The starting design is a helical minibinder of 89 residues, set against phosphoribosyl-ATP pyrophosphatase from Methylibium petroleiphilum. However believable they look, the structures and binding effects described here are computed, not measured.

The target sequence: MSGDDTLARLAAVIESRRGGDPEASYVARLFHKGTDAILKKVGEEATEFVMAAKDGDRPKIVAEAADLWFHAMVALAHFGLTPAQVLAELERREGQSGLEEFALRKVRGREAESTKESGP

The starting binder: GESIDEYFERKYANPDSRNPLPILRYAVNSVAYYRRRGRNPTVGEMKRFIRENYGAVASDKLLRRFARVLLGSERLYEAFKALAEVFRR

This is the structural model for those sequences.
Amino acid sequence: MSGDDTLARLAAVIESRRGGDPEASYVARLFHKGTDAILKKVGEEATEFVMAAKDGDRPKIVAEAADLWFHAMVALAHFGLTPAQVLAELERREGQSGLEEFALRKVRGREAESTKESGP
Amino acid sequence: GESIDEYFERKYANPDSRNPLPILRYAVNSVAYYRRRGRNPTVGEMKRFIRENYGAVASDKLLRRFARVLLGSERLYEAFKALAEVFRR
């Protein structure tokens, strides 16, 4: 399944835990504890990821990246945001770069076409 | 399998997956102490400093992991120093 589908499913699971029993759900407990607890987990997992990278432990790098992404998604949900909005922003940046390259290539292509027409 | 809640409950209950960050501030402070005196500490010196100044025990394995970050890159040292202040308690 695509990565977009996975992020959407995880976002839905995270949202379903809002207002839930903190004794029954890790995610519900994070929401219950609030902003600083959630943000602390984001910082902790980012640190774990850096340490795994410096260890050169490829499976652990992936595991810690997953933990970091997950807690970032909890933080997004806590602020009323979604991973889809993050993906849309990344796509916007990619599109802006592509439009700039396309425009530049179009100018160069027009100049090349003028030279071609002059030649024959 | 395992639900997301079950995964994290298991992970954080497992001592082998123990989060190293409760000791991060102590490790940063041990490095800062020796660097003010013109050199980097050994792992043994970090361990002794942490025990003597905080009453805490950190394994050699954990301290070698911290050393790879704190002693291997000035930029990462400064970043971890900043993070340790955020996690200060």

On the binder's first helix, Asp5 forms a salt bridge with target Arg17 and hydrogen bonds with target Ser25 and the backbone of Tyr26 and Val27. Binder Phe8 lies against target Tyr26, Asp67, Phe70 and His71. The binder's second, fourth and fifth helices meet a helical stretch of the target from Lys40 to Asp55. Every swap is in the binder and is made on the template, the best design so far.

What does Lys11Arg/Tyr12His do in the first helix? Predicted binding hardly moves, so the template stays. Arginine keeps lysine's salt bridges to target Glu64 and Asp67. Histidine still touches target Tyr26 and hydrogen bonds to Lys41, though it gives up tyrosine's bond to Glu45.

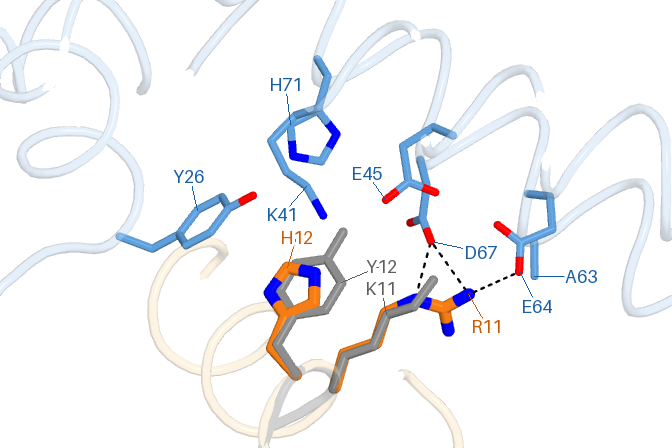
Lys11Arg/Tyr12His near target Tyr26, Lys41, Glu64 and Asp67, with old side chains gray, new ones orange and target residues blue. Here and below, any dashes link polar atoms that lie close in one sampled model; the description keeps to bonds found in a majority of the models.

How about Asp5Met/Lys11Tyr? This candidate is predicted to weaken binding greatly, and it cannot be placed reliably on the target. Both swaps remove charges that formed salt bridges, a likely cause, though their shares cannot be separated.

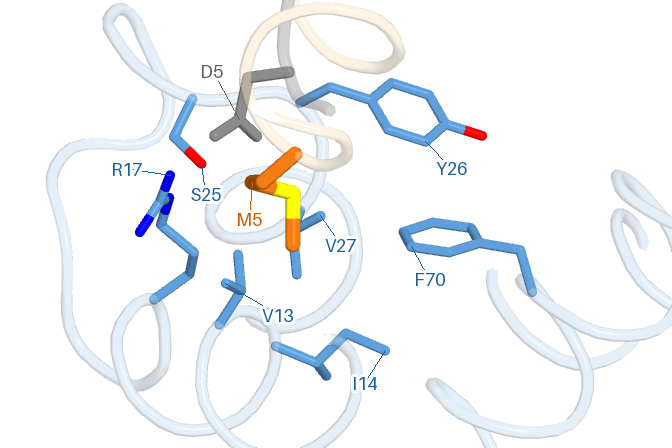
Asp5Met laid onto the template's pose, beside target Arg17, Ser25, Tyr26 and Val27.

What follows from Phe8Met/Arg65Tyr/Phe80Trp, spread over three helices? The modelled interface deteriorates severely, leaving no dependable pose. The swaps remove the ring at position 8, take away Arg65's charge opposite target Asp55, and enlarge the side chain against target Thr47 and Val50. Any of these could be responsible.

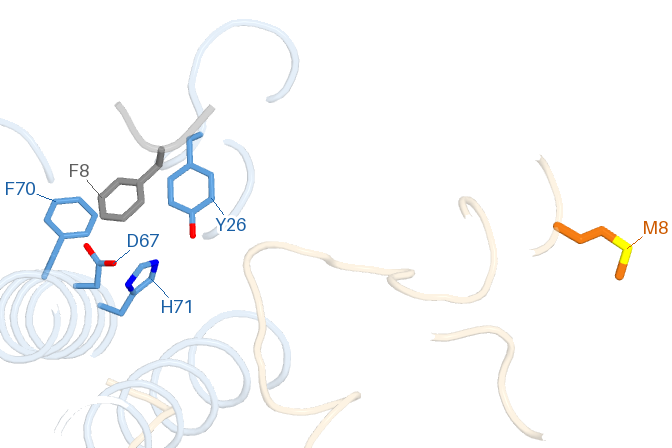
Phe8Met laid onto the template's pose, among target Tyr26, Asp67, Phe70 and His71.

And Pro20Leu/Asp60Tyr? It is predicted to boost binding greatly and becomes the template. In the second helix, proline touched only target Glu48, whereas leucine spans Glu44, Thr47 and Glu48; even glutamates offer carbon atoms for a nonpolar neighbour to rest on. Binder Tyr7 also gains a hydrogen bond to target Asp67, while binder Tyr12 loses its bond to target Lys41. Position 60 makes no lasting contact either way, so leucine is the likelier contributor, though it is not tested alone.

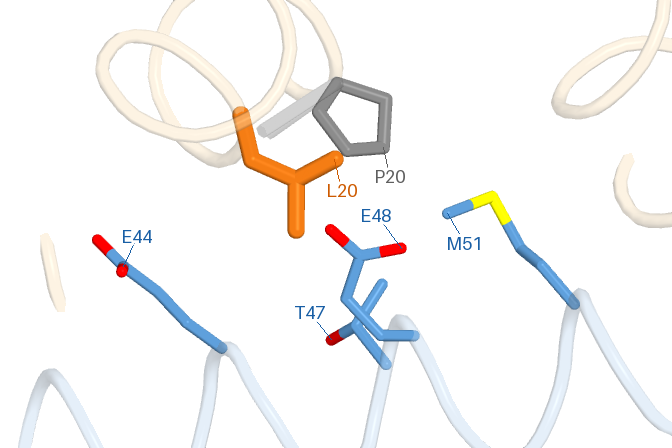
Pro20Leu beside target Glu44, Thr47, Glu48 and Met51.

Does Tyr12Asn make a difference? Expected affinity is about level, and tyrosine stays. Asparagine trades the ring's contacts with target Tyr26 and Lys41, and the hydrogen bond to Glu45, for a hydrogen bond to Lys41. The ring seems dispensable here.

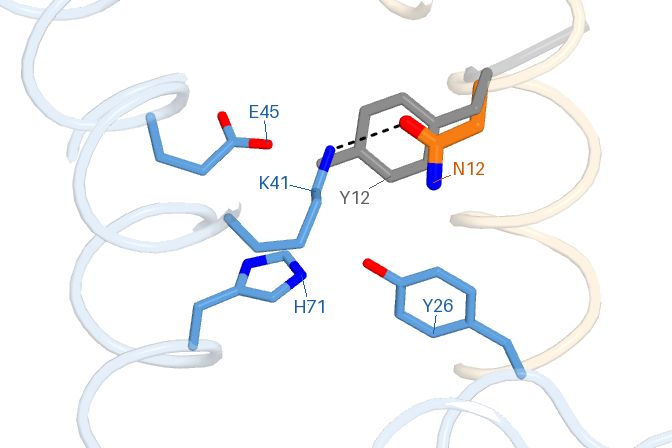
Tyr12Asn near target Tyr26, Lys41 and Glu45.

Where does Asp5Ser/Glu9Lys/Lys11Glu lead? It is expected to reduce affinity sharply, and no trustworthy placement emerges. Binder Asp5 and Glu9 paired with target Arg17 and Arg29, and binder Lys11 with target Glu45, Glu64 and Asp67. Removing one charge and reversing two plausibly replaces attraction with repulsion.

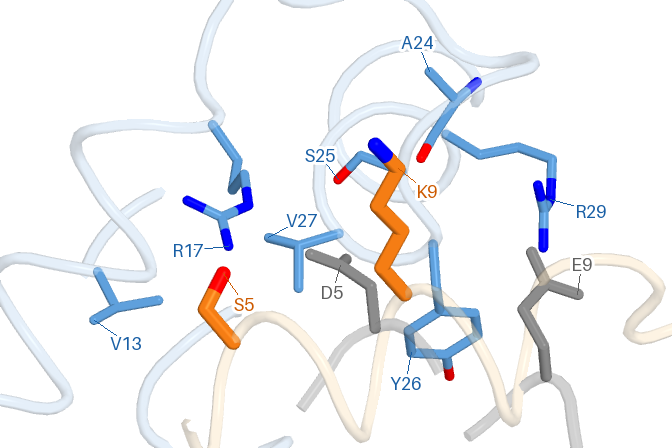
Asp5Ser/Glu9Lys laid onto the template's pose, near target Arg17, Ser25, Tyr26 and Arg29.

What should we expect of Tyr12Leu/Leu21Asp? The pair is predicted to diminish binding heavily, with the pose left uncertain. Leucine cannot make tyrosine's hydrogen bond to target Glu45, and aspartate puts a negative charge where Leu21 rested against target Lys40 and Glu44. Since position 12 has tolerated other swaps, suspicion leans toward Asp21, although those replacements were both polar.

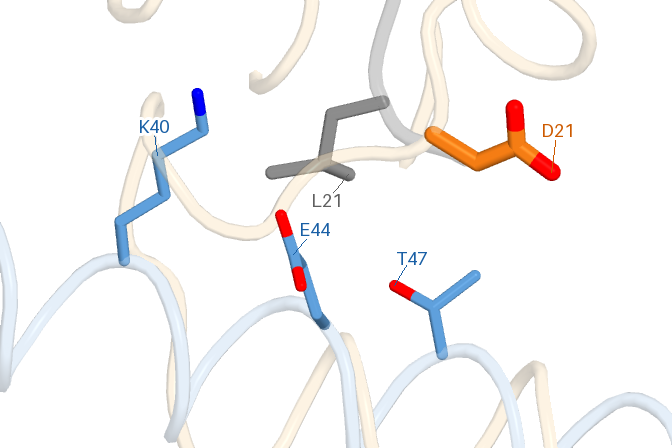
Leu21Asp laid onto the template's pose, beside target Lys40, Glu44 and Thr47.

How does Phe66Met fare in the fourth helix? The modelled interface improves, and Met66 joins the template. Phenylalanine lay against target Met51, which the new methionine only grazes, so the contacts do not explain the gain.

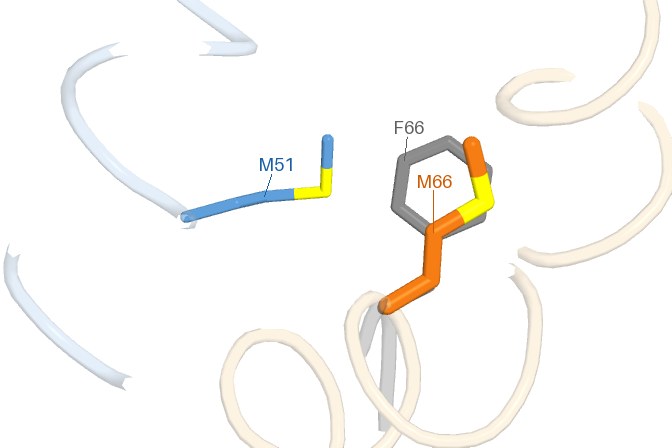
Phe66Met beside target Met51.

What about Glu74Pro in the fifth helix? Predicted binding is essentially unchanged, and the swap is not kept. Neither residue holds a contact with the target, and proline, which often disturbs helices, appears tolerated here.

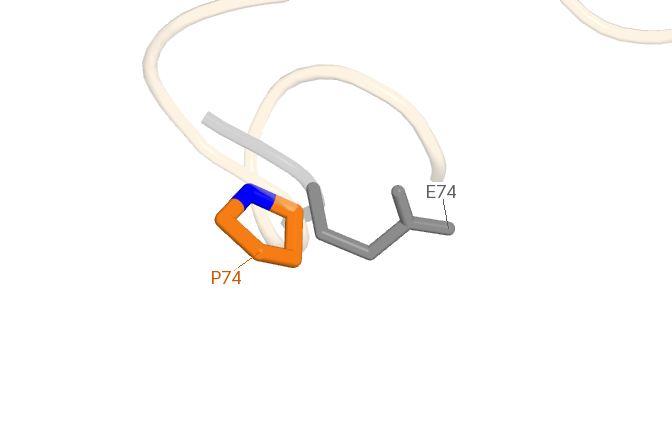
Glu74Pro, with no target residue near enough to draw.

What comes of Phe8Glu/Leu20Met? This candidate is predicted to weaken binding substantially. Methionine keeps leucine's partners and adds target Met51, but glutamate retains only target Tyr26 among the ring's neighbours. Binder Asp5 also loses its hydrogen bonds to target Ser25 and the Tyr26 backbone. The probable trouble is an acid in a largely aromatic site beside target Asp67.

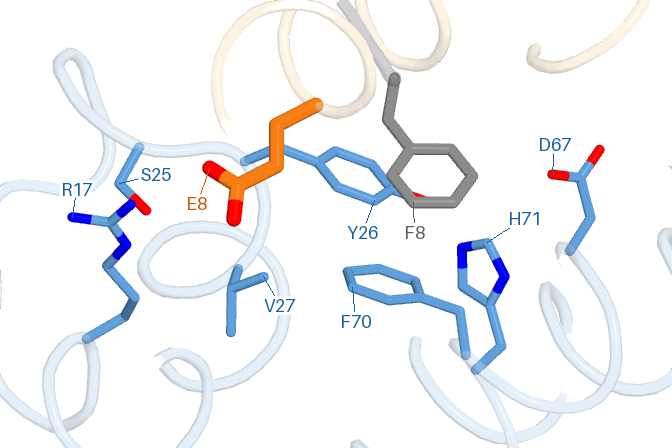
Phe8Glu among target Tyr26, Asp67, Phe70 and His71.

Does Phe80Met matter? The modelled interface holds about steady, and the template keeps phenylalanine. The ring met target Thr47, Val50 and Met51, while methionine merely brushes Thr47. Binder Leu62 now reaches target Met51, which may compensate.

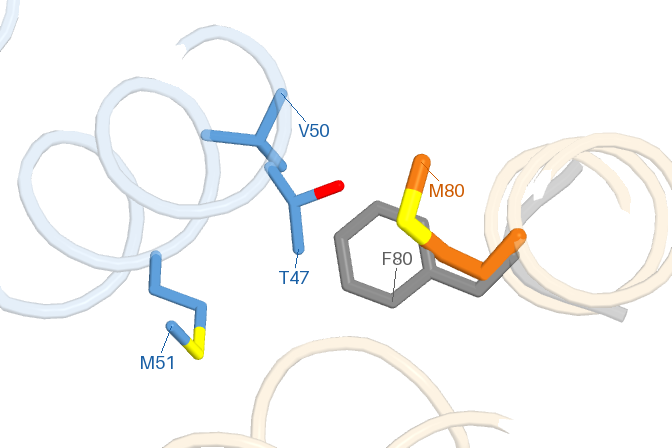
Phe80Met near target Thr47, Val50 and Met51.

How does Pro22Lys/Gly44Ala compare? Expected affinity stays about the same, and neither swap is adopted. These positions, in the second and third helices, hold no contact with the target before or after. Elsewhere, binder Leu62 replaces binder Phe80 against target Met51.

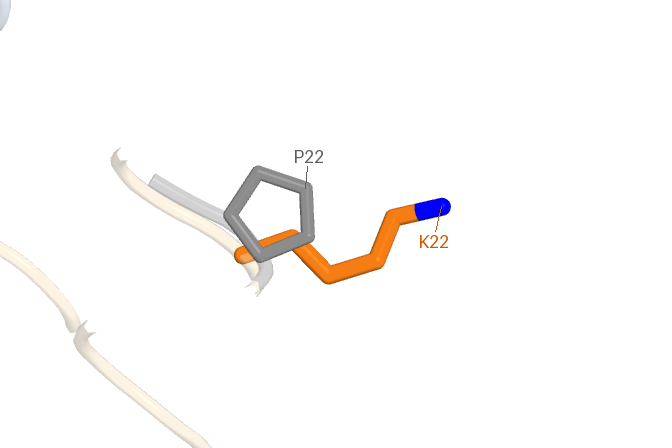
Pro22Lys from the paired swap, with no target residue close enough to show.

And Pro22Lys alone? Again predicted binding is level and the template stands. Lysine finds no steady partner, and the same exchange occurs at target Met51, suggesting that alanine was masking nothing.

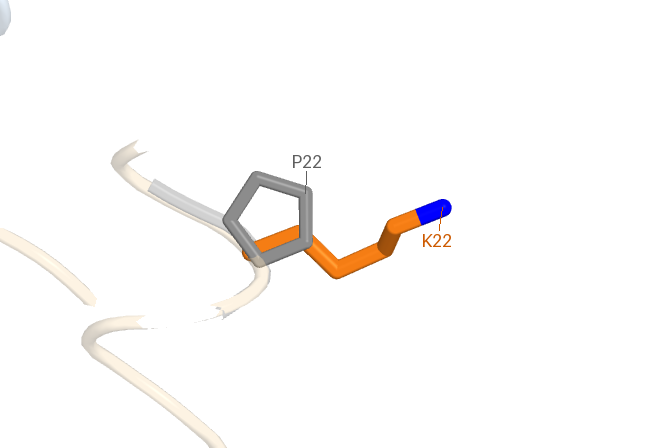
Pro22Lys as a single swap, with no target residue within drawing range.

What happens with Phe8Leu? It is expected to reduce affinity greatly. Leucine still touches target Tyr26 and Phe70 but misses Asp67 and His71. Despite some new contacts elsewhere, binder Asp5 loses its bond to the target's Val27 backbone, and binder Lys11 its bridge to target Glu45. This single swap suggests that being nonpolar is not enough, and that the site prefers a broad, flat ring.

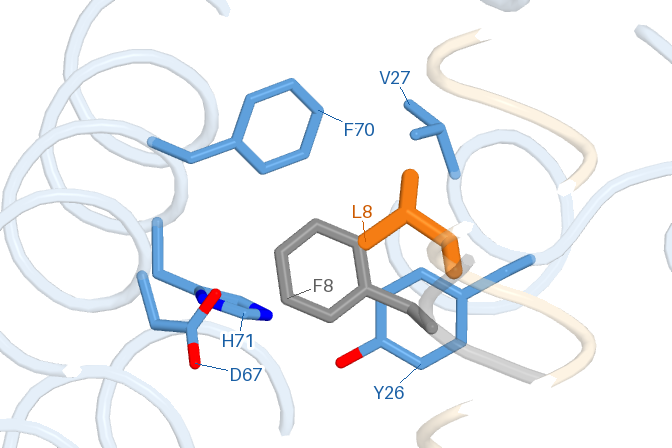
Phe8Leu among target Tyr26, Val27, Asp67, Phe70 and His71.

Which way does Asp5Val/Lys11Asn go? The modelled interface deteriorates markedly. Valine lies against target Leu10 and Val13, abandoning aspartate's polar network, and asparagine keeps none of lysine's salt bridges. Binder Glu9 picks up target Arg17 and Ser25 while binder Tyr7 leaves target Asp67, as though the helix slips without its two charged anchors.

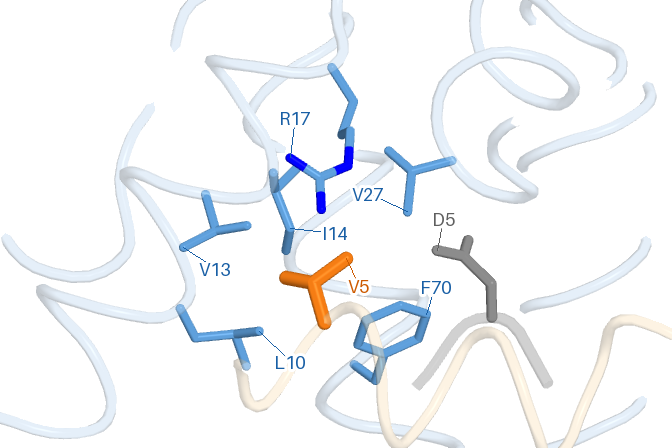
Asp5Val with the old binder laid onto the new pose, near target Leu10, Val13 and Arg17.

What of Lys61Arg/Arg75Glu/Glu78Arg, in the fourth and fifth helices? The trio is predicted to strengthen binding, and all three enter the template. None of these positions steadily touches the target, before or after, though binder Leu20 gains target Met51. The effect may be indirect, and no single swap can be credited.

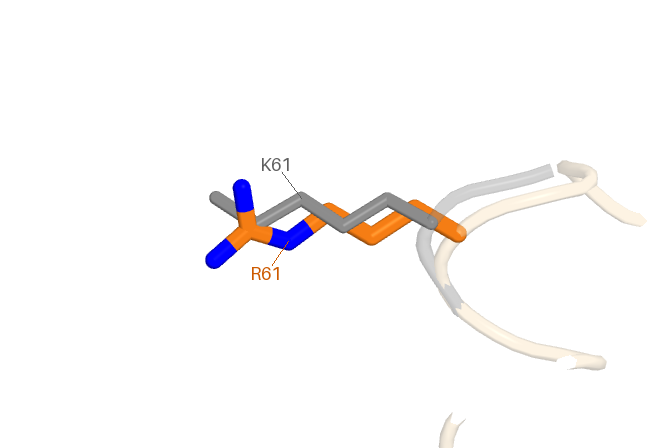
Lys61Arg, with no target residue near enough to appear.

What does Leu20Pro/Glu75Arg do, restoring two starting residues? It is predicted to diminish binding sharply and is discarded. Leucine covered target Glu44, Thr47, Glu48 and Met51, whereas proline reaches only Glu44. Position 75 still has no lasting contact, so the result again points toward leucine without isolating it.

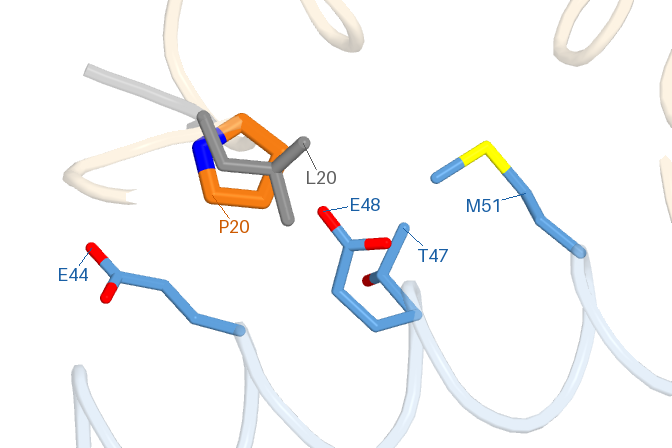
Leu20Pro beside target Glu44, Thr47, Glu48 and Met51.

The best design overall carries Pro20Leu/Asp60Tyr/Lys61Arg/Phe66Met/Arg75Glu/Glu78Arg. Together these swaps are expected to enhance affinity greatly over the start, and the interface is modelled with confidence.

Its sequence: GESIDEYFERKYANPDSRNLLPILRYAVNSVAYYRRRGRNPTVGEMKRFIRENYGAVASYRLLRRMARVLLGSEELYRAFKALAEVFRR

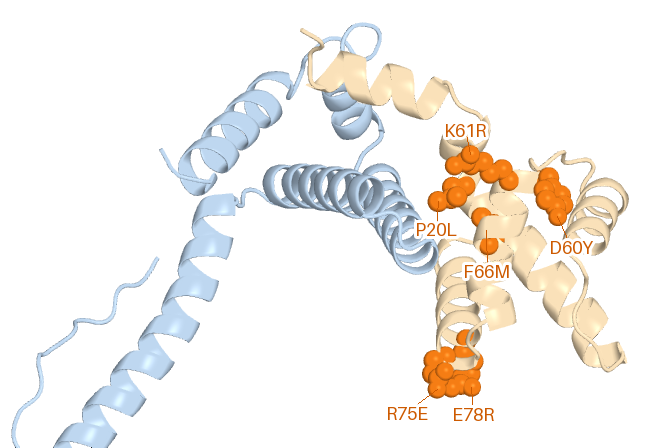
The whole final complex, with the target pale blue, the binder pale orange and side chains that differ from the start as orange spheres.

So what does this target want from a binder? The predictions favor a first helix with phenylalanine at position 8 for the target's aromatic site, aspartate at 5 for target Arg17 and the nearby backbone, and lysine or arginine at 11 for target Glu64 and Asp67. Among these, only Phe8 is tested alone. Binder Glu9 complements target Arg29, and position 12 accepts several hydrogen-bonding side chains.

Along the target's Lys40 to Asp55 stretch, the predictions favor binder leucines at 20 and 21, with binder Arg65 and Arg68 retained opposite target Asp55. Methionine is preferred to phenylalanine at 66 and tolerated at 80. The changes to avoid are those found in the poorest candidates: losing the ring at 8, stripping or reversing the first helix's paired charges, returning proline to 20, and placing an acid at 21 beside target Glu44.